# Nanobody edits against a Chromatiaceae DUF3293 protein

The target was the DUF3293 domain-containing protein from a Chromatiaceae bacterium.

Target sequence: MGQVFYLSPSAFSRVEGLMKTYEGIKQLFESGKLAPELIEAYQATHYRVDDPAGSFVLRIGVYSPDLASCHARYDVEHSVYITAWNPFSRQCSSAENAEAENKLNQTVEAMGLVWIPGFGTNPDGEWPGEASLLVLGLDGDGGQRLAHQFSQNAVVGIGLDAIPKLLVCVE

Starting nanobody, numbered sequentially: EVQLVESGGGVVQPGGSLRLSCVASRITVSSSWMAWYRQTPGNQRDWLATITTRNKIVYADSVKGRFTVSRDNAKNTVYLQMNSLRPEDTALYYCRDWNESYWGQGTLVTVSS

A model of the two together, with the target as the first chain:
């Protein structure tokens, strides 16, 4: 089963001298460099948000009127889209991903923040996607710290302009 | 099994008020996101309001200021207080447990002069 893991895509192999190894991914993360193929994968990803008011999709670099409305409804200025699945782009079992997801949910609840379920997918791919959260009221710095805790290469940060941005995360 | 039972619908004149109730069993309303929707014939259900597990309450623009959601944990019930009712508020009203995606059977509100 071929899978493309968003927020942590499997495309890391194209960086010279850095392989699809745990250490190679970790080094790119620490240096703030990401392979061009990984950047392209993040940009191609549809970041679905499933709110009771309606579902909508976020795209890196694309203004989202639905997200702007969502921020206004919940009276927040910032949000972060994050997954706990497949840390460092390593494919994990369903059970491992479910456990990581539960821990992420509990961590966000303990922070006292509202979160909305989401799902990251590649529209052209056979990839099954990654369960995700839109964490309301979390700024980019908070999002990067949370991603580090859950070993994620990047998160998607959104501020006042409602344009999702890729935030590269350090260990 | 989860059951959600809406009640309190009826006929009311424009400008009037109604209070809808959604009584839950087999779930705890304070542990789920609960939402109100309404539906007119031939249309999709329209979202009206959500109450989160952290007591954040959000409303659709069309009802903000006129409708109020509240929750009574002791009675395991969510309420929709509807004031300043208009003929376009005529619809079948549903509550929903968003987390489990469970719906009630609906209660009819008719606003007519």
């Amino acid at each position: 089963m071929g899978q493309v893991f968003y927020l942590s895509p499997s495309a890391f192999s194209r960086v010279e001298g850095l392989m699809k190894t745990y250490e190679g991914i970790k080094q790119l993360f620490e240096s703030g460099k990401l392979a061009p193929e990984l950047i392209e994968a993040y940009q191609a990803t549809h970041y679905r948000v499933d709110d009771p008011a309606g579902s909508f999709v976020l795209r890196i670099g694309v203004y989202s009127p639905d997200l702007a409305s969502c921020h206004a409804r919940y009276d927040v200025e910032h949000s972060v889209y994050i997954t706990a699945w497949n840390p460092f782009s390593r494919q994990c079992s369903s059970a491992e991903n479910a456990e990581a997801e539960n821990k992420l949910n509990q961590t966000v609840e303990a922070m006292g923040l509202v979160w909305i379920p989401g799902f990251g997918t590649n529209p052209d791919g056979e990839w099954p996607g990654e369960a995700s959260l839109l964490v309301l009221g979390l700024d980019g710095d908070g999002g990067q710290r949370l991603a580090h805790q859950f070993s994620q290469n990047a998160v998607v940060g959104i501020g006042l302009d409602a344009i999702p941005k890729l935030l590269v995360c350090v260990e | 099994e989860v059951q959600l039972v809406e009640s309190g619908g009826g006929v009311v004149q424009p400008g009037g008020s109604l209070r809808l109730s959604c009584v839950a069993s087999r779930i705890t309303v304070s542990s789920s996101w609960m939402a109100w929707y309404r539906q007119t014939p031939g249309n999709q259900r329209d979202w009206l309001a959500t109450i989160t597990t952290r007591n954040k309450i959000v409303y659709a623009d069309s009802v903000k200021g006129r409708f109020t959601v509240s929750r009574d944990n002791a009675k395991n019930t969510v309420y929709l207080q509807m004031n300043s009712l208009r003929p376009e508020d005529t619809a079948l009203y549903y509550c929903r447990d968003w987390n489990e995606s469970y719906w009630g059977q609906g209660t009819l509100v008719t606003v007519s002069s």

All structures were computationally predicted, and all outcomes were calculated from their interfaces rather than measured.

## CDR2 and neighbouring CDR1

Trial 1 introduced p.Tyr59Glu in the binder's CDR2, where tyrosine had only grazed target Arg73. The variant was predicted to bind less strongly than the starting design, which remained the current lead. Glu59 made no stable target contact, and so small a change in contacts did not readily explain the decline.

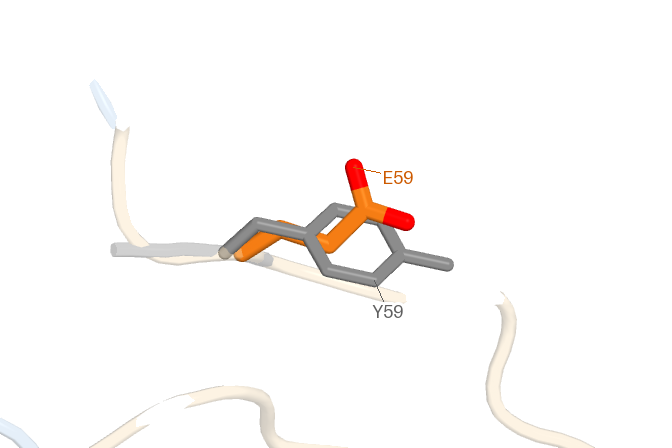
The p.Tyr59Glu edit, with no target residue near enough to draw; close-ups show old side chains in gray, new ones in orange and target residues in blue. Each close-up shows one of several predicted models, with close polar atoms joined by dashes; the text goes by what most predictions agree on, which may be fewer bonds.

Trial 2 combined p.Arg54Gln/p.Lys56Leu in CDR2. Arg54 had formed a salt bridge with target Glu109 and lain against Gly112, while Lys56 had rested on target Tyr74. With these edits, predicted binding persisted essentially unchanged, and neither was kept. Gln54 hydrogen-bonded to the target's Leu113 backbone and Leu56 still met Tyr74, suggesting that the salt bridge was replaceable.

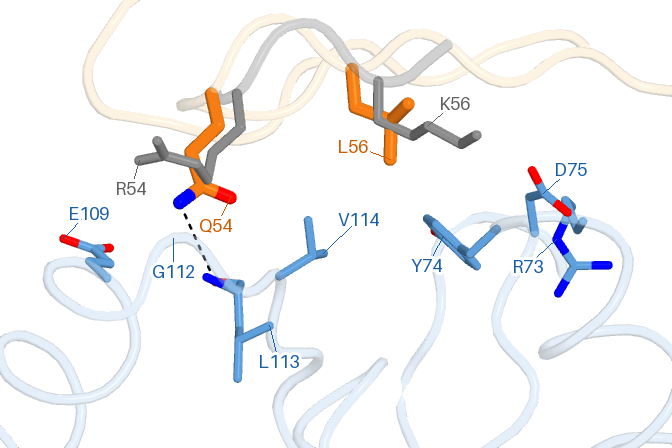
The p.Arg54Gln/p.Lys56Leu edits beside target Tyr74, Glu109 and Leu113.

In trial 3, the binder received p.Trp33Phe/p.Thr52Glu. Trp33 in CDR1 had spanned target Pro52, Tyr74, Val114 and Trp115, and Thr52 in CDR2 had brushed Tyr74. Modelled affinity fell sharply, and the pair was discarded. No reliable docking arrangement emerged. A carboxylate beside this largely nonpolar patch may have been costly, although the edits were not separated.

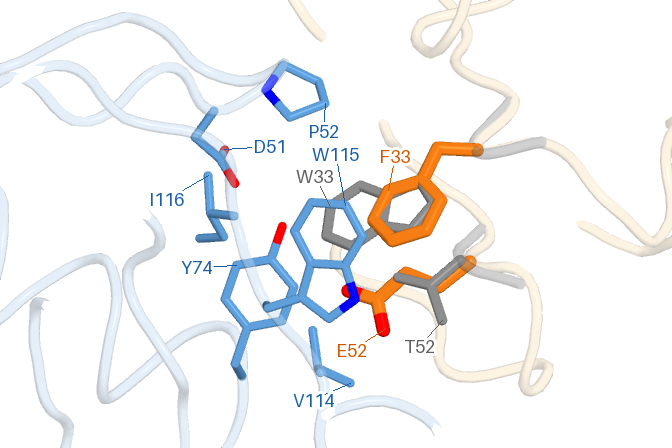
The p.Trp33Phe/p.Thr52Glu variant laid onto the earlier pose, near target Pro52, Tyr74, Val114 and Trp115.

## CDR3 and the CDR2 tip

Trial 4 applied p.Trp98Tyr in CDR3, where tryptophan had covered the target loop residues Asp50, Asp51 and Pro52. The edit was a predicted downgrade and was dropped. Tyr98 retained those contacts, hydrogen-bonded to the Asp50 backbone and reached target Pro117, so the contacts did not account for the loss.

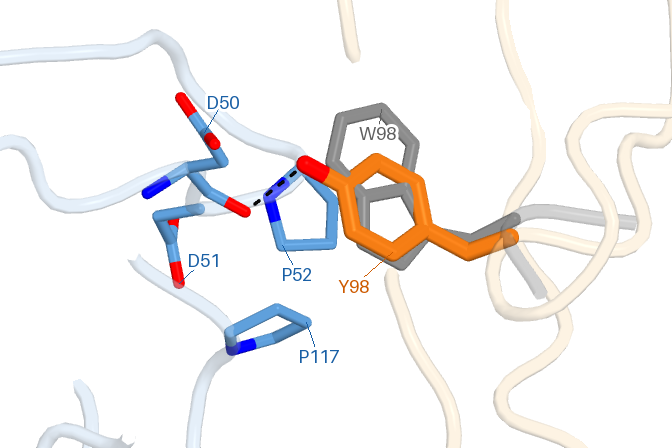
The p.Trp98Tyr edit beside target Asp50, Asp51, Pro52 and Pro117.

Trial 5 introduced p.Arg54Leu, replacing the arginine that had paired with target Glu109 and touched Gly112. This variant was predicted to bind more strongly and became the current lead. Leu54 lay along target Gly112, Leu113 and Val114. Compact nonpolar packing apparently outweighed the salt bridge, whose benefit may have been limited by competition from water.

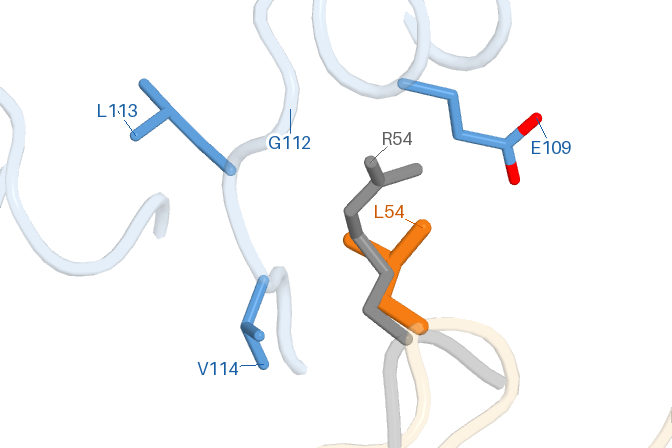
The p.Arg54Leu edit beside target Glu109, Gly112, Leu113 and Val114.

Trial 6 combined p.Thr53Asn/p.Ser101Asn, in CDR2 and CDR3 respectively; neither original residue had consistently touched the target. With both applied, binding was expected to strengthen, and both entered the current lead. Asn53 hydrogen-bonded to target Glu109, while Asn101 made no stable contact. Elsewhere, binder Lys56 gained a hydrogen bond to the target's Tyr74 backbone, Leu54 lost target Leu113, and Trp98 lost a hydrogen bond to the target's Asp50 backbone. Asn53 was the more plausible contributor, but it was not tested alone.

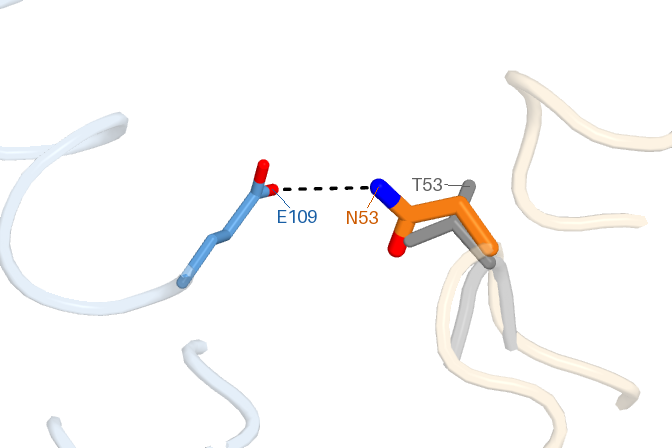
The p.Thr53Asn edit beside target Glu109.

## The surface facing target Pro52 and Val114

In trial 7, the binder was modified by p.Trp33Val/p.Thr52Leu. Trp33 had contacted target Pro52, Val114, Trp115 and Ile116, whereas Thr52 had only skimmed Val114. Predicted affinity held steady, and the current lead was retained. Val33 met target Pro52 and Pro117, Leu52 met Tyr74 and Val114, and binder Ala35, Tyr37 and Thr50 closed around target Pro52. These gains perhaps offset the missing indole, the lost hydrogen bonds of binder Asn53 and Lys56, and the separation of Trp98 from target Asp51.

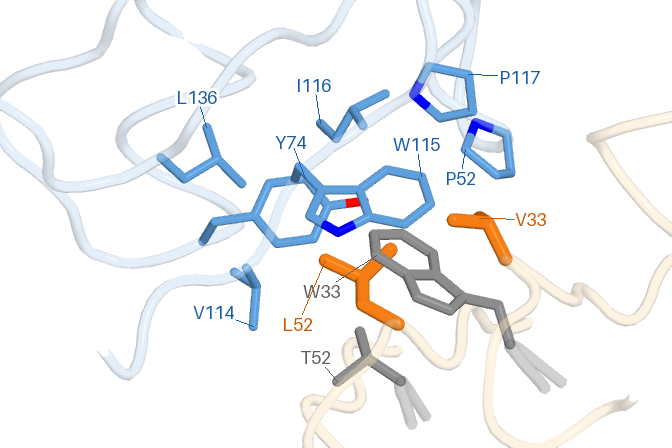
The p.Trp33Val/p.Thr52Leu edits near target Pro52, Tyr74, Val114 and Pro117.

Trial 8 applied p.Thr50Ile/p.Leu54Phe/p.Tyr59His across CDR2. Thr50 and Tyr59 had lightly touched target Pro52 and Arg73 respectively, and Leu54 had rested on Val114. The set was a large predicted downgrade and was dropped. The complex could not be modelled with confidence. Added bulk at position 50 or 54 may have disturbed the fit, but no single edit could be blamed.

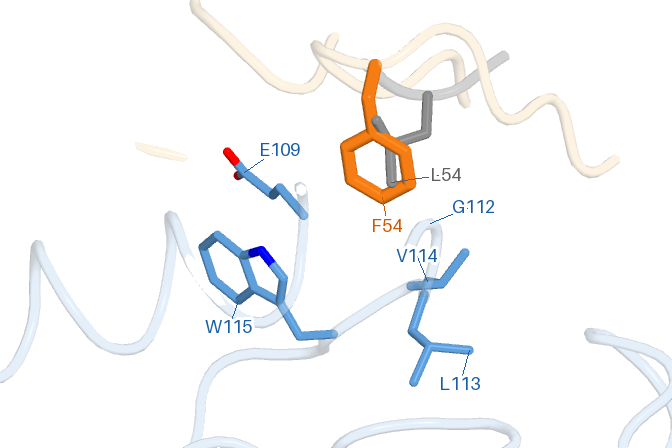
The p.Leu54Phe edit near target Glu109 and Gly112 through Trp115.

Trial 9 combined p.Trp33Val/p.Thr52Leu/p.Trp98Phe. As before, Trp33 had covered target Pro52 and Val114 through Ile116, Thr52 had skimmed Val114, and Trp98 had covered Asp50 through Pro52. The variant was computed to bind more strongly, and all three edits joined the current lead. The packing gains of trial 7 recurred, and Phe98 lay on target Asp50 and Pro52. Binder Lys56 drew away from target Tyr74, and Asn53 lost Glu109 but hydrogen-bonded to the target backbone at Leu113 and Trp115. Only p.Trp98Phe distinguished this variant from trial 7, suggesting that the smaller ring better suited the repacked interface.

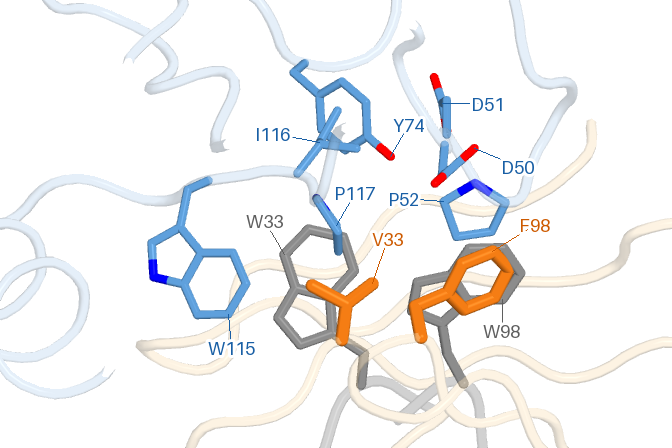
The p.Trp33Val/p.Trp98Phe edits near target Asp50, Pro52 and Pro117.

Trial 10 introduced p.Leu52Phe, where leucine had nestled against target Tyr74 and Val114. With this edit, binding was expected to weaken greatly, so leucine stayed. Phe52 additionally reached target Trp115, and binder Lys56 regained its backbone hydrogen bond to Tyr74. However, binder Val33 lost target Pro52 and Val58 lost target Arg73, as though the ring had wedged the surfaces apart.

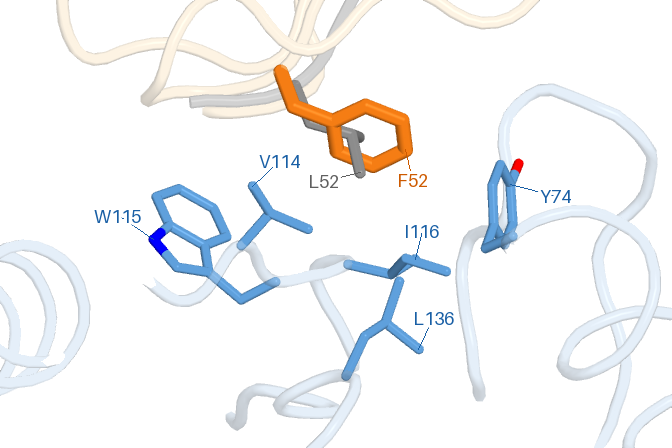
The p.Leu52Phe edit beside target Tyr74, Val114 and Trp115.

In trial 11, the binder received p.Ala35Ile/p.Lys56Arg/p.Phe98Tyr. Ala35 in CDR1 had contacted target Pro52, Lys56 had grazed Tyr74 and Val114, and Phe98 had covered Asp50 and Pro52. Computed affinity fell steeply, and none was kept. Ile35 still touched the target's Pro52, Arg56 hydrogen-bonded to its Tyr74 backbone, and Tyr98 shifted to its Pro117. Binder Val33 lost both prolines, and Tyr37 no longer packed against Pro52. Crowding around that proline was a possible cause, though the edits were not separated.

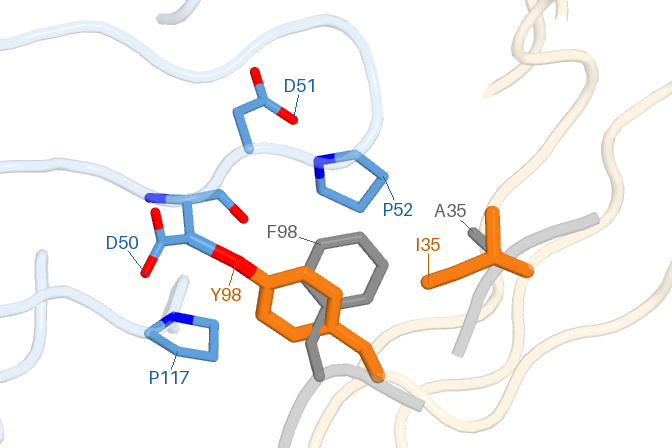
The p.Ala35Ile/p.Phe98Tyr edits near target Asp50, Pro52 and Pro117.

## Contacts along target Tyr74 and the Asp50 loop

Trial 12 applied p.Lys56Phe to the lysine that had grazed target Tyr74 and Val114. The edit was predicted to be neutral and was not adopted. Phe56 packed against both residues, so the added contact evidently brought little at this probably peripheral position.

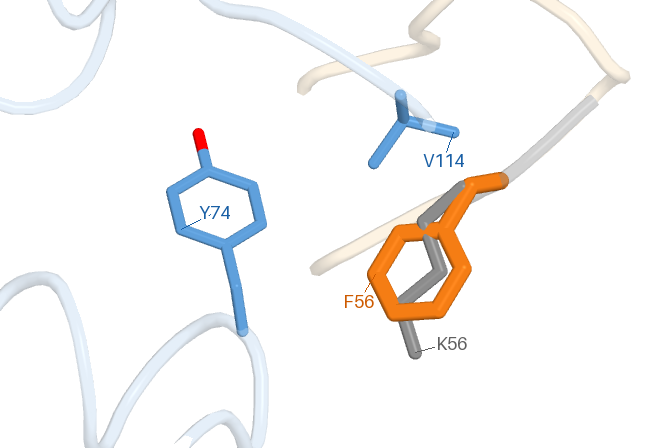
The p.Lys56Phe edit beside target Tyr74 and Val114.

Trial 13 introduced p.Leu52Asp, again replacing the leucine set against target Tyr74 and Val114. The variant was predicted to bind far less strongly and was discarded. No dependable binding geometry was obtained. Aspartate presumably removed nonpolar packing and put a charge where it would be poorly hydrated, consistent with the glutamate-containing variant of trial 3.

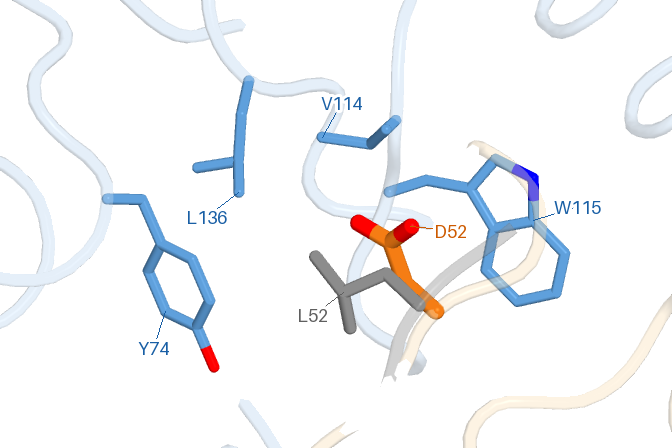
The p.Leu52Asp variant laid onto the earlier pose, near target Tyr74, Val114 and Trp115.

Trial 14 applied p.Phe98Asn to the ring covering target Asp50 and Pro52. Binding was expected to persist at about the same level, and the current lead kept phenylalanine. Asn98 still touched Pro52 and hydrogen-bonded to the Asp50 backbone, which may have compensated for the lost ring.

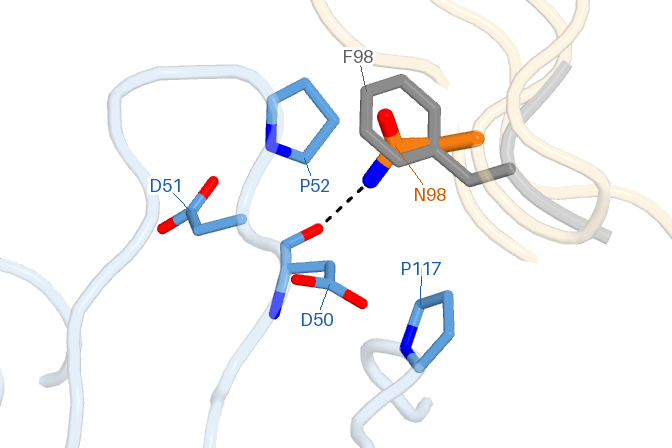
The p.Phe98Asn edit near target Asp50 and Pro52.

## CDR2 along the target's Val114 strand

In trial 15, the binder was modified by p.Leu52Met/p.Asn53Trp. Leu52 had contacted target Tyr74 and Val114, while Asn53 had lain against Val114 and Trp115 and hydrogen-bonded to the Leu113 and Trp115 backbone. Predicted affinity fell markedly, and the pair was dropped. Met52 preserved leucine's contacts, and Trp53 reached target Glu109 but lacked the bond to Trp115. Binder Lys56 engaged target Tyr74 and Val114, while Val33 lost Pro117 and Leu54 lost Glu109. The bulky indole may have shifted the loop, though methionine could also have contributed.

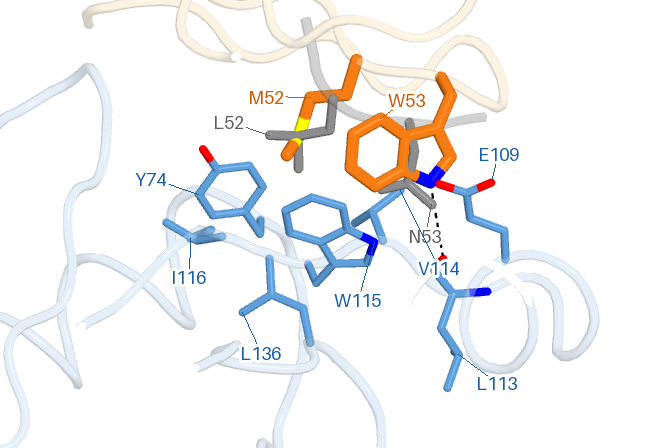
The p.Leu52Met/p.Asn53Trp edits near target Tyr74, Glu109, Leu113, Val114 and Trp115.

Trial 16 combined p.Ser31Leu/p.Leu52Phe/p.Leu54Met. Ser31 in CDR1 had brushed target Trp115, Leu52 had met Tyr74 and Val114, and Leu54 had covered Glu109 and Gly112 through Val114. The combination was a large predicted downgrade and was not retained. Leu31 only grazed the target, Phe52 kept leucine's partners, and Met54 lost target Leu113. Binder Val33 and Val58 again lost target Pro52 and Arg73, as in trial 10, so Phe52 alone could plausibly explain the decline.

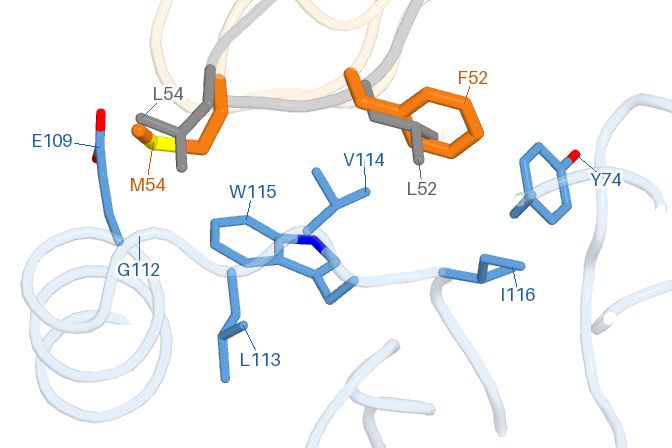
The p.Leu52Phe/p.Leu54Met edits near target Tyr74, Glu109, Gly112 and Val114.

## The assembled interface

The best design came from trial 9 and carried p.Trp33Val/p.Thr52Leu/p.Thr53Asn/p.Arg54Leu/p.Trp98Phe/p.Ser101Asn. Its interface was modelled with confidence, and its predicted binding was far stronger than that of the starting nanobody.

Final sequence: EVQLVESGGGVVQPGGSLRLSCVASRITVSSSVMAWYRQTPGNQRDWLATILNLNKIVYADSVKGRFTVSRDNAKNTVYLQMNSLRPEDTALYYCRDFNENYWGQGTLVTVSS

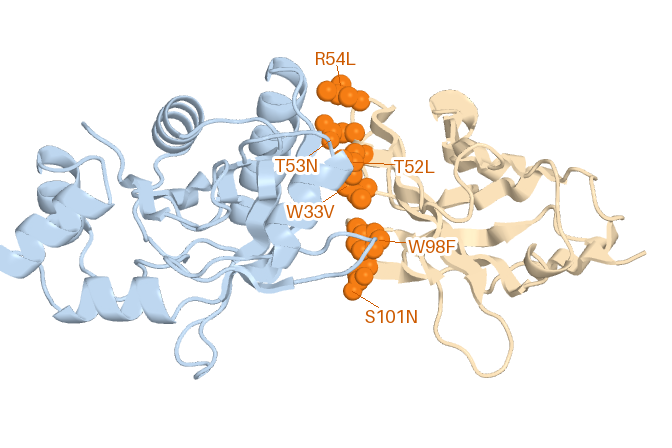
The final complex, with the target in pale blue, the binder in pale orange and side chains differing from the start as orange spheres.

The predictions favored a close, largely nonpolar enclosure of target Pro52, formed by binder Val33, Ala35, Thr50 and Phe98 together with framework Tyr37 and Trp47. Tyr37 also hydrogen-bonded to that proline's backbone, while Trp47 and Val58 met the target helix at Arg73. Along target Tyr74 and Gly112 through Trp115, the favored binder residues were medium-sized aliphatic leucines at 52 and 54, flanking a small polar Asn53 that bonded to the backbone. Position 56 tolerated varied side chains, and position 98 accepted asparagine as well as phenylalanine.

The predictions argued against acidic or aromatic residues at binder position 52, tyrosine at 98 and glutamate at 59. Extra bulk at 35, 50 or 53 was also suspect, though tested only in combination. Overall, they favored a snug fit around target Pro52 and Val114 over larger side chains or a salt bridge to Glu109.